The target is an SseB protein N-terminal domain-containing protein from Paenibacillus.

Target sequence: MDFNILVEKANQQHTDEAFVQLVSEVQRLEEMFLLMSPGNKEVPFFGEEDNKNWMYVYTSYPQLEANAPLIFQESVQLHYVKIPTHELLPWLVQHQDHGIFGIRINEGPFGFWISLTDLRNLISETSERVEQLTTTPDKEQ

Starting nanobody, numbered sequentially along the chain: QLQLVESGGGLVQAGGSMRLSCAASRNIGFYSMGWHRQAPGKQRELVAYILRTVPNYADSVKGRFTISRDNTKNTVYLQMNSLKVEDTAVYYCAAYDLFTLKTYWGQGTQVTVSS

Predicted structure:
Amino acid sequence: MDFNILVEKANQQHTDEAFVQLVSEVQRLEEMFLLMSPGNKEVPFFGEEDNKNWMYVYTSYPQLEANAPLIFQESVQLHYVKIPTHELLPWLVQHQDHGIFGIRINEGPFGFWISLTDLRNLISETSERVEQLTTTPDKEQ
Amino acid sequence: QLQLVESGGGLVQAGGSMRLSCAASRNIGFYSMGWHRQAPGKQRELVAYILRTVPNYADSVKGRFTISRDNTKNTVYLQMNSLKVEDTAVYYCAAYDLFTLKTYWGQGTQVTVSS
Repeated sequence: MDFNILVEKANQQHTDEAFVQLVSEVQRLEEMFLLMSPGNKEVPFFGEEDNKNWMYVYTSYPQLEANAPLIFQESVQLHYVKIPTHELLPWLVQHQDHGIFGIRINEGPFGFWISLTDLRNLISETSERVEQLTTTPDKEQ
Repeated sequence: QLQLVESGGGLVQAGGSMRLSCAASRNIGFYSMGWHRQAPGKQRELVAYILRTVPNYADSVKGRFTISRDNTKNTVYLQMNSLKVEDTAVYYCAAYDLFTLKTYWGQGTQVTVSS
């Protein structure tokens, strides 16, 4: 899945449906990469942009390797944690009301972002849809 | 473990000012720091929090209270101006760990606003 192409398509369309589809593709990833602080690998990296604080995640290691160095003004050793997507996204949402506004995904020329409020809503909508399907006679386990 | 100790509380006349301090036992640069308060018979409520340089305030205190931090002293402040009787509460310092999601609490300091 080439997220740079998906982001360009979503930017051209400027619709809620295109953005929801982009986030849906994120949710289908088996794992994602959470950027950790250069000064402390046990603390998530958070950055201040537009008078808001953000956490940073990557859809693949190549995306992290190409783009994470661009965030820092000087060469630093990068730290990250590889986490299953179904664990990472709910964990990110729990930072709502603790100073984090949203997440930046593949931050760089083709980066995109989502607020934790919108992320929570989209995760909840997906979970409800899956539960509806799993209550049918054809549920797979 | 991270220890938090509040100070600066006491009795103040309505319309007055008071500054609370919260001393941390170690570096607070990586925590979301905040103040909560609990009046008698009420639930504990958020007053303000700050992550790095970006503060946030409850509507009831916006424009009257200012949260700030001094990372070189590992200290968070709450400047309270134009105090009202309804600001009377025990004020708690809090530190939110952004990785573990654990919240560390101080023991609290009493603020009493008299008319």

Every structure and change in binding described here is a computational prediction rather than an observation.

## T53N and L101P

What happens when the binder takes T53N in CDR2 and L101P in CDR3? The candidate comes out behind the starting design in the prediction. Proline restricts a loop's backbone, but neither design is placed reliably on the target, so contacts cannot explain the result.

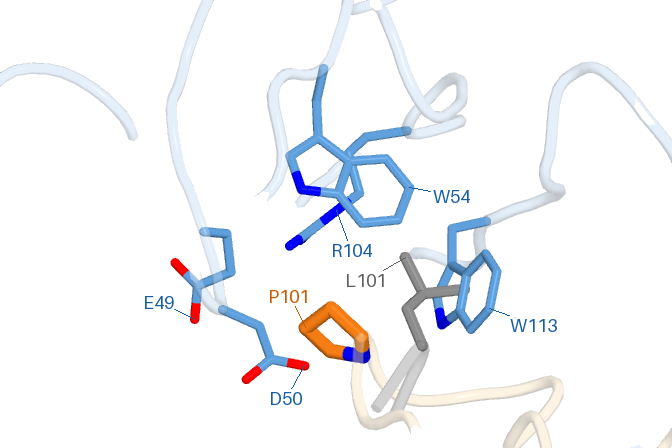
L101P, with the old binder laid onto the new pose, the old side chain gray, the new one orange, and target residues including D50, W54 and W113 blue. In every panel, a dashed line is a polar contact in that particular model; only those that persist from model to model count as bonds in the text.

## Y96T and F99W

How does CDR3 fare with Y96T and F99W? The pair is inferior by the score. One aromatic ring disappears and another grows, with no dependable pose to show which matters.

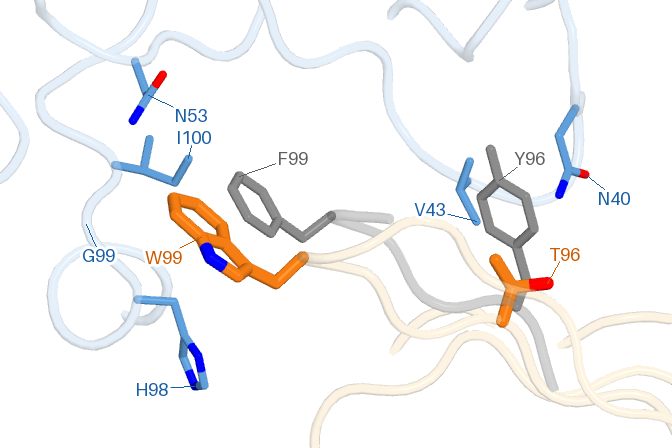
F99W and Y96T near target V43, N53 and H98, with the old binder laid onto the new pose.

## L98N and F99Y

What about making CDR3 more polar with L98N and F99Y? The prediction puts this behind the start. Both new side chains can form hydrogen bonds, but their partners, if any, are uncertain.

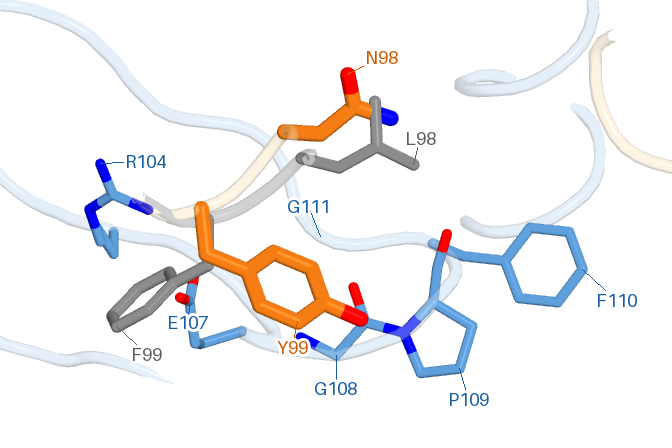
F99Y and L98N near target R104, E107 and F110, with the old binder laid onto the new pose.

## Y96Q

What does the binder's Y96Q do alone? It is inferior by the score. Tyrosine is preferred here to a flexible amide, though the modelled complex is too uncertain to say why.

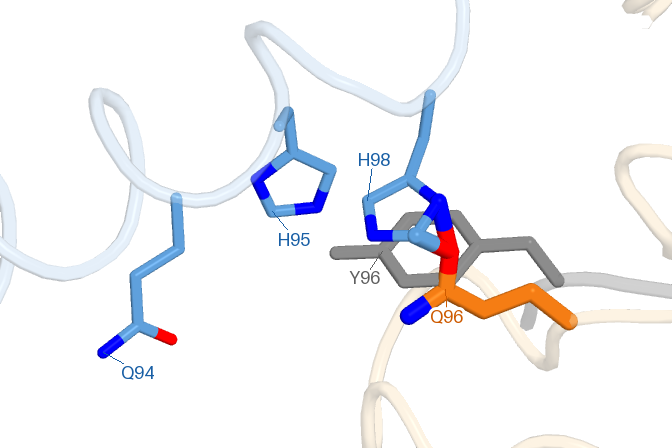
Y96Q beside target Q94, H95 and H98.

## R52D and L98S

Where do R52D in CDR2 and L98S in CDR3 leave the binder? It comes out behind in the prediction. A charge is reversed and a hydrophobic side chain lost, and the binder still has no clear placement.

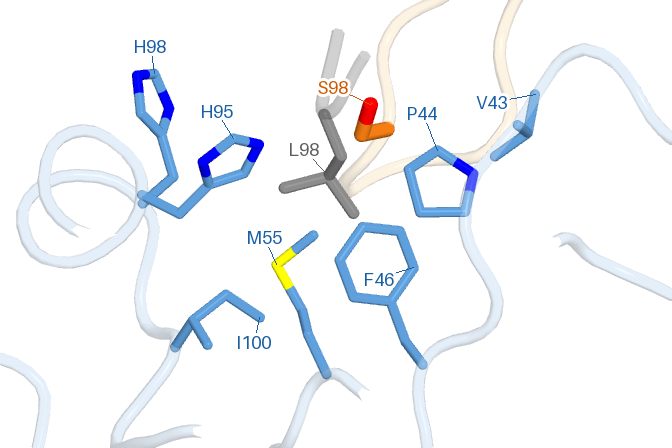
L98S among target P44, F46, M55 and H95.

## Y49K and L98P

How does Y49K in CDR2 combine with L98P in CDR3? By the score, the result is inferior to the start. It adds a positive charge and a backbone constraint, and neither can be tied to a trustworthy contact.

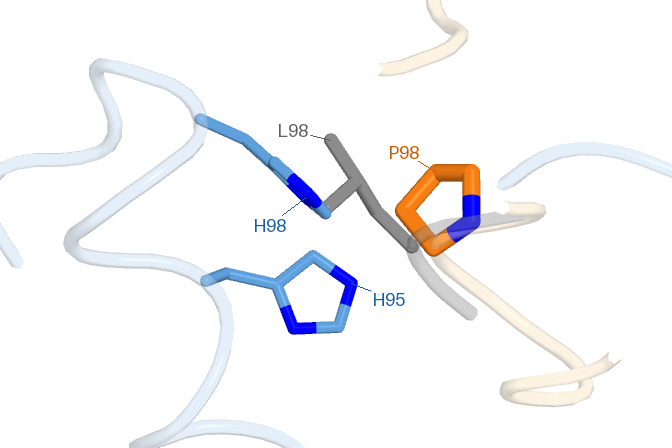
L98P near target H95 and H98, with the old binder laid onto the new pose.

## Y96K and L98D

What if Y96K and L98D put opposite charges into CDR3? This candidate falls behind in the prediction. Charges are costly to bury, but without a reliable pose that explanation is only a guess.

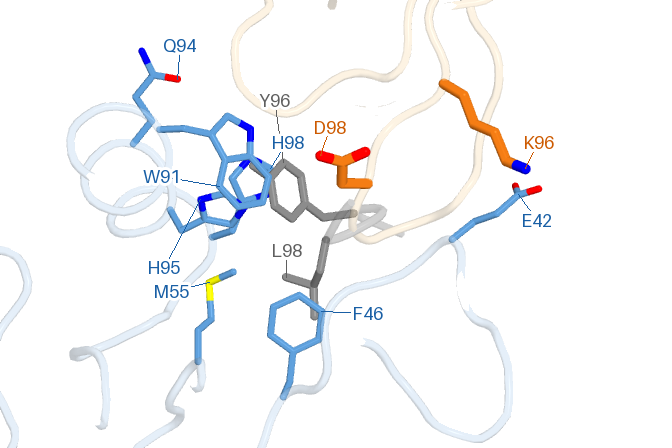
L98D and Y96K with target F46, M55, W91 and H95.

## L51Y and Y96A

What comes of adding a ring to CDR2 with L51Y while removing one from CDR3 with Y96A? The exchange is inferior by the score. Its contacts are unresolved, and the start remains the running best.

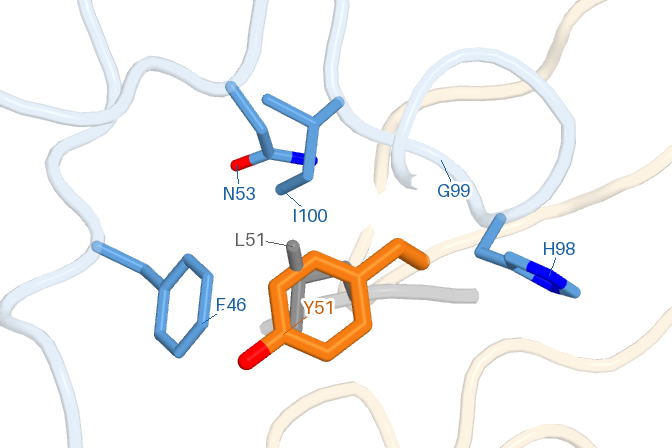
L51Y near target F46, N53 and I100.

## R52N

How does the binder respond to R52N in CDR2? It comes out far ahead in the prediction and becomes the running best. The complex now has a well-defined pose, in which the binder's N52 rests against target F46 and N53 and hydrogen-bonds to the latter.

This substitution comes alone, so it earns the credit. A short, neutral amide probably fits a spot that cannot easily accommodate arginine's length and charge.

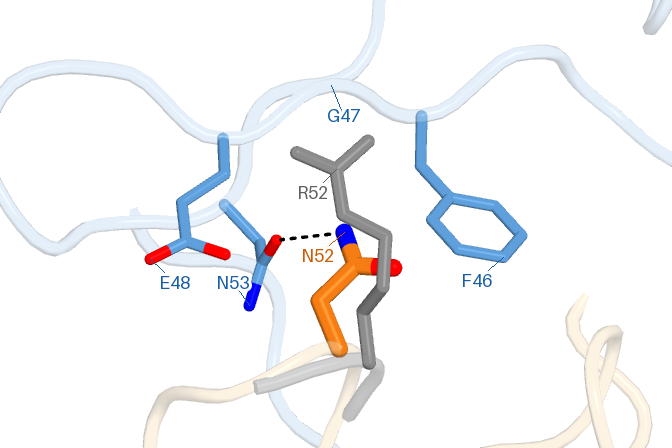
R52N beside target F46, G47, E48 and N53.

## S32Q and Y96T

With N52 carried forward, what do S32Q in CDR1 and Y96T in CDR3 do? The candidate is about level by the score, so neither is kept. Like serine, the binder's Q32 touches target H98 and hydrogen-bonds to its backbone. T96 loses the tyrosine's bond to the backbone of target Q94 and only grazes H98.

Elsewhere, contacts with target D97, M55 and W91 are lost, while new ones form with G39, E48 and the backbone of F46. These shifts may roughly cancel.

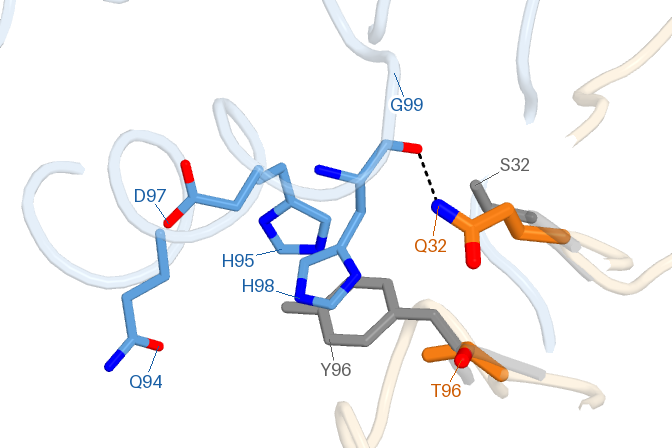
S32Q and Y96T with target Q94, H95, D97 and H98.

## F30Y and F99M

What happens when two binder phenylalanines change, through F30Y and F99M? The pair is superior by the score and gives a new running best. In CDR1, Y30 lies against target N40 and V43 as before. In CDR3, M99 keeps the contacts with target P44 and W91, including a backbone hydrogen bond to W91, but no longer touches M36.

Flexible methionine may settle against this hydrophobic patch more comfortably than a rigid ring. Still, the contacts offer no clear explanation, and either substitution could be responsible.

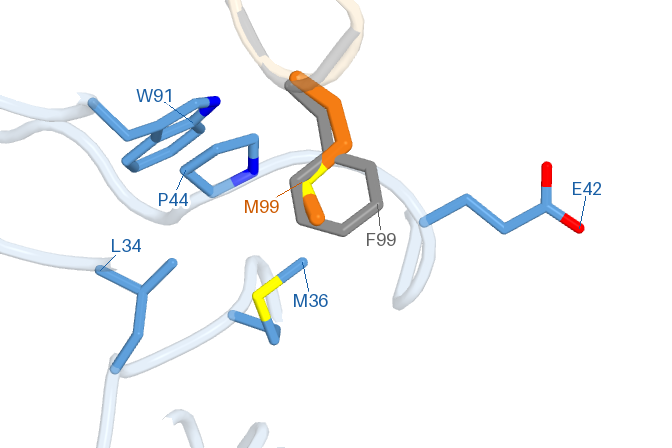
F99M near target M36, P44 and W91.

## S32V and M99G

How does the binder take S32V together with M99G? It comes out far behind in the prediction and loses its reliable pose. In the running best, S32 hydrogen-bonds to the backbone of target H98, and M99 lies against target P44 and W91. Valine has no hydroxyl and glycine no side chain to pack, so both sites plausibly suffer.

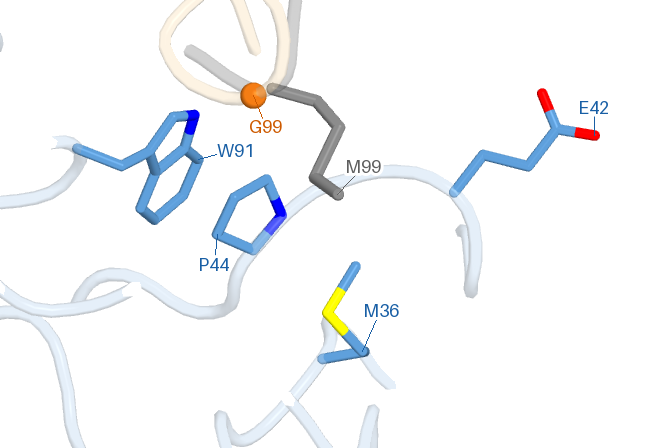
M99G near target M36, P44 and W91, with the variant laid onto the earlier design's pose.

## N52Y and M99V

What follows from N52Y in CDR2 and M99V in CDR3? The candidate is far inferior by the score, and its placement becomes uncertain. Tyrosine may be too bulky where asparagine bonds to target N53, echoing arginine at that position. Short, branched valine may also lack methionine's reach toward target P44 and W91.

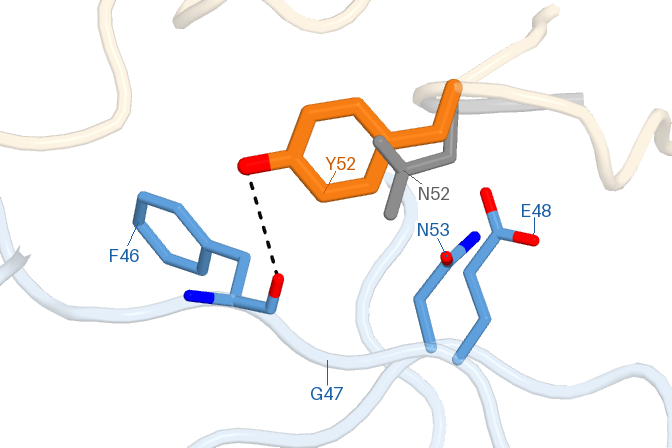
N52Y beside target F46, E48 and N53.

## S32N and L101V

Where do S32N in CDR1 and L101V in CDR3 land? They finish far behind the running best in the prediction. N32 preserves the packing and hydrogen bond with target H98. V101 still touches target W91 and Q94 but loses H95, while the binder's Y49 parts from target H98 and its M99 stops packing against W91.

Leucine's extra length may help seat CDR3 along this target helix, although S32N could share the blame.

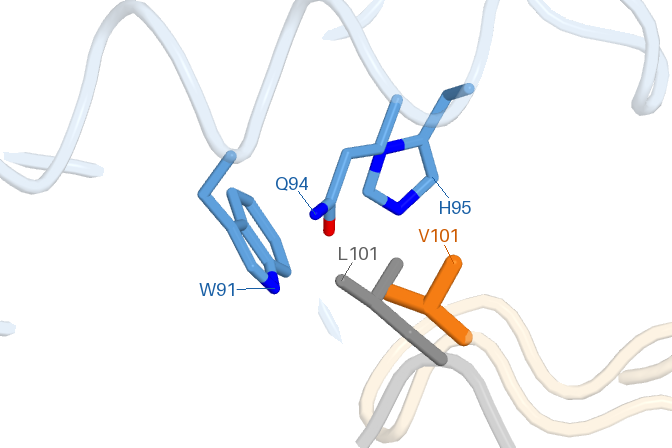
L101V with target W91, Q94 and H95.

## Y30D and Y96F

What if two binder tyrosines are replaced, through Y30D and Y96F? This candidate comes out ahead in the prediction and takes over as the running best. D30 keeps the contact with target V43 and gives up N40. F96 stays against target H98 but, lacking a hydroxyl, loses the bond to the backbone of Q94. The binder's L98 also gains a contact with target P44.

That hydrogen bond appears dispensable, perhaps because it barely repays the cost of taking a hydroxyl out of water. The two substitutions' contributions cannot be separated.

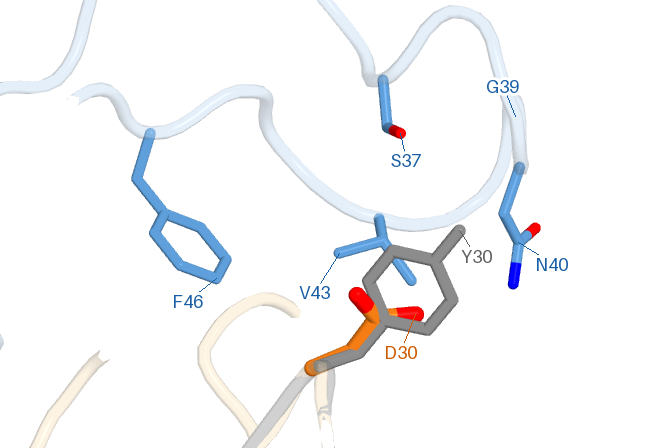
Y30D near target G39, N40 and V43.

## N52T and F96S

How do the small hydroxyl side chains of N52T and F96S serve the binder? By the score, the pair is far inferior. T52 hydrogen-bonds to target E48, abandoning F46 and N53. S96 still touches target H98 and adds a hydrogen bond to it.

Meanwhile, the binder's L51 loses its backbone bond to target N53 and its packing with G99 and I100. This loosening of CDR2 probably outweighs the new bonds and M99's added contacts with target M36 and E42.

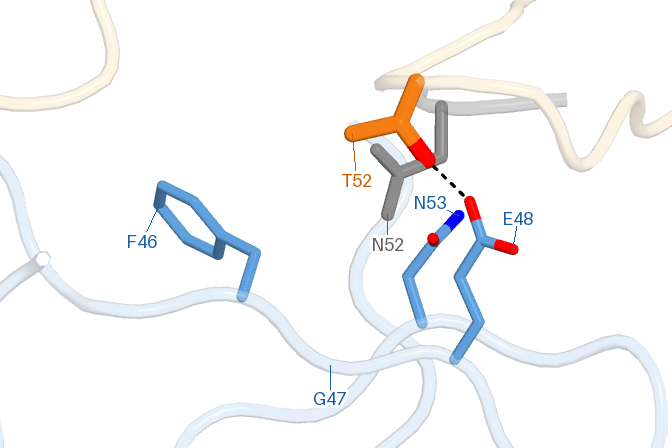
N52T beside target F46, E48 and N53.

## D30G and L51T

What is the effect of D30G in CDR1 with L51T in CDR2? The prediction places the candidate far behind the running best. G30 hardly reaches target V43. T51 retains the backbone bond to target N53 and the contact with G99, and adds a bond to the backbone of H98, but loses F46 and I100.

Other contacts shift both ways, with the binder's N52 trading target F46 for E48. An extra polar bond seems a poor replacement for leucine's hydrophobic packing, though glycine may contribute to the drop.

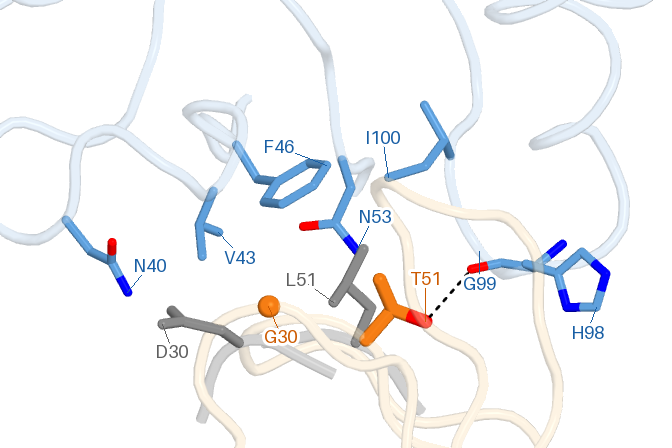
L51T and D30G with target V43, F46, N53 and I100.

## What this target wants

The best design overall is the Y30D and Y96F candidate. It differs from the start by F30D, R52N, Y96F and F99M, and comes out far ahead of it in the prediction.

Final sequence: QLQLVESGGGLVQAGGSMRLSCAASRNIGDYSMGWHRQAPGKQRELVAYILNTVPNYADSVKGRFTISRDNTKNTVYLQMNSLKVEDTAVYYCAAFDLMTLKTYWGQGTQVTVSS

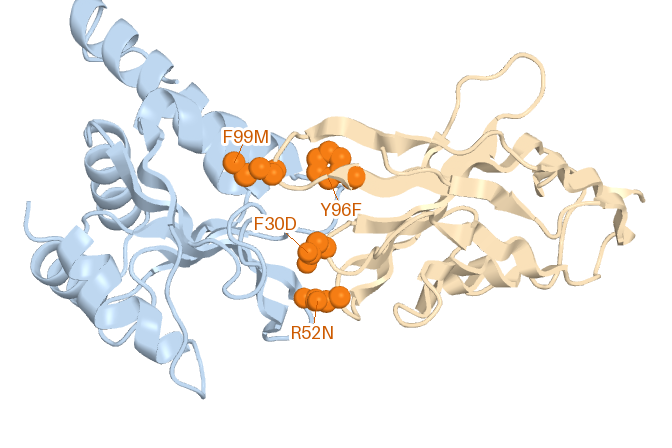
The whole final complex, with the target pale blue, the binder pale orange and the side chains that differ from the start as orange spheres.

The predictions favor a binder that holds the target's strands with CDR2 and its helix with CDR3. The clearest preference is a compact, neutral asparagine at binder position 52, against target F46 and N53. Next to it, leucine at 51 spans target F46 and I100. The binder's T53 and V54 meet target E48, while its S32, Y49 and F96 gather around target H98.

In CDR3, the favored design uses hydrophobic side chains with reach: L98 against target P44, F46, M55 and H95, M99 against P44 and W91, and L101 along W91, Q94 and H95. Binder position 30 needs no ring, and position 96 needs no hydroxyl.

The predictions argue against arginine at binder position 52. More tentatively, since these substitutions come in pairs, they also disfavor tyrosine or threonine there, shrinking 99 or 101, and trading the leucines at 51 or 98 for polar side chains.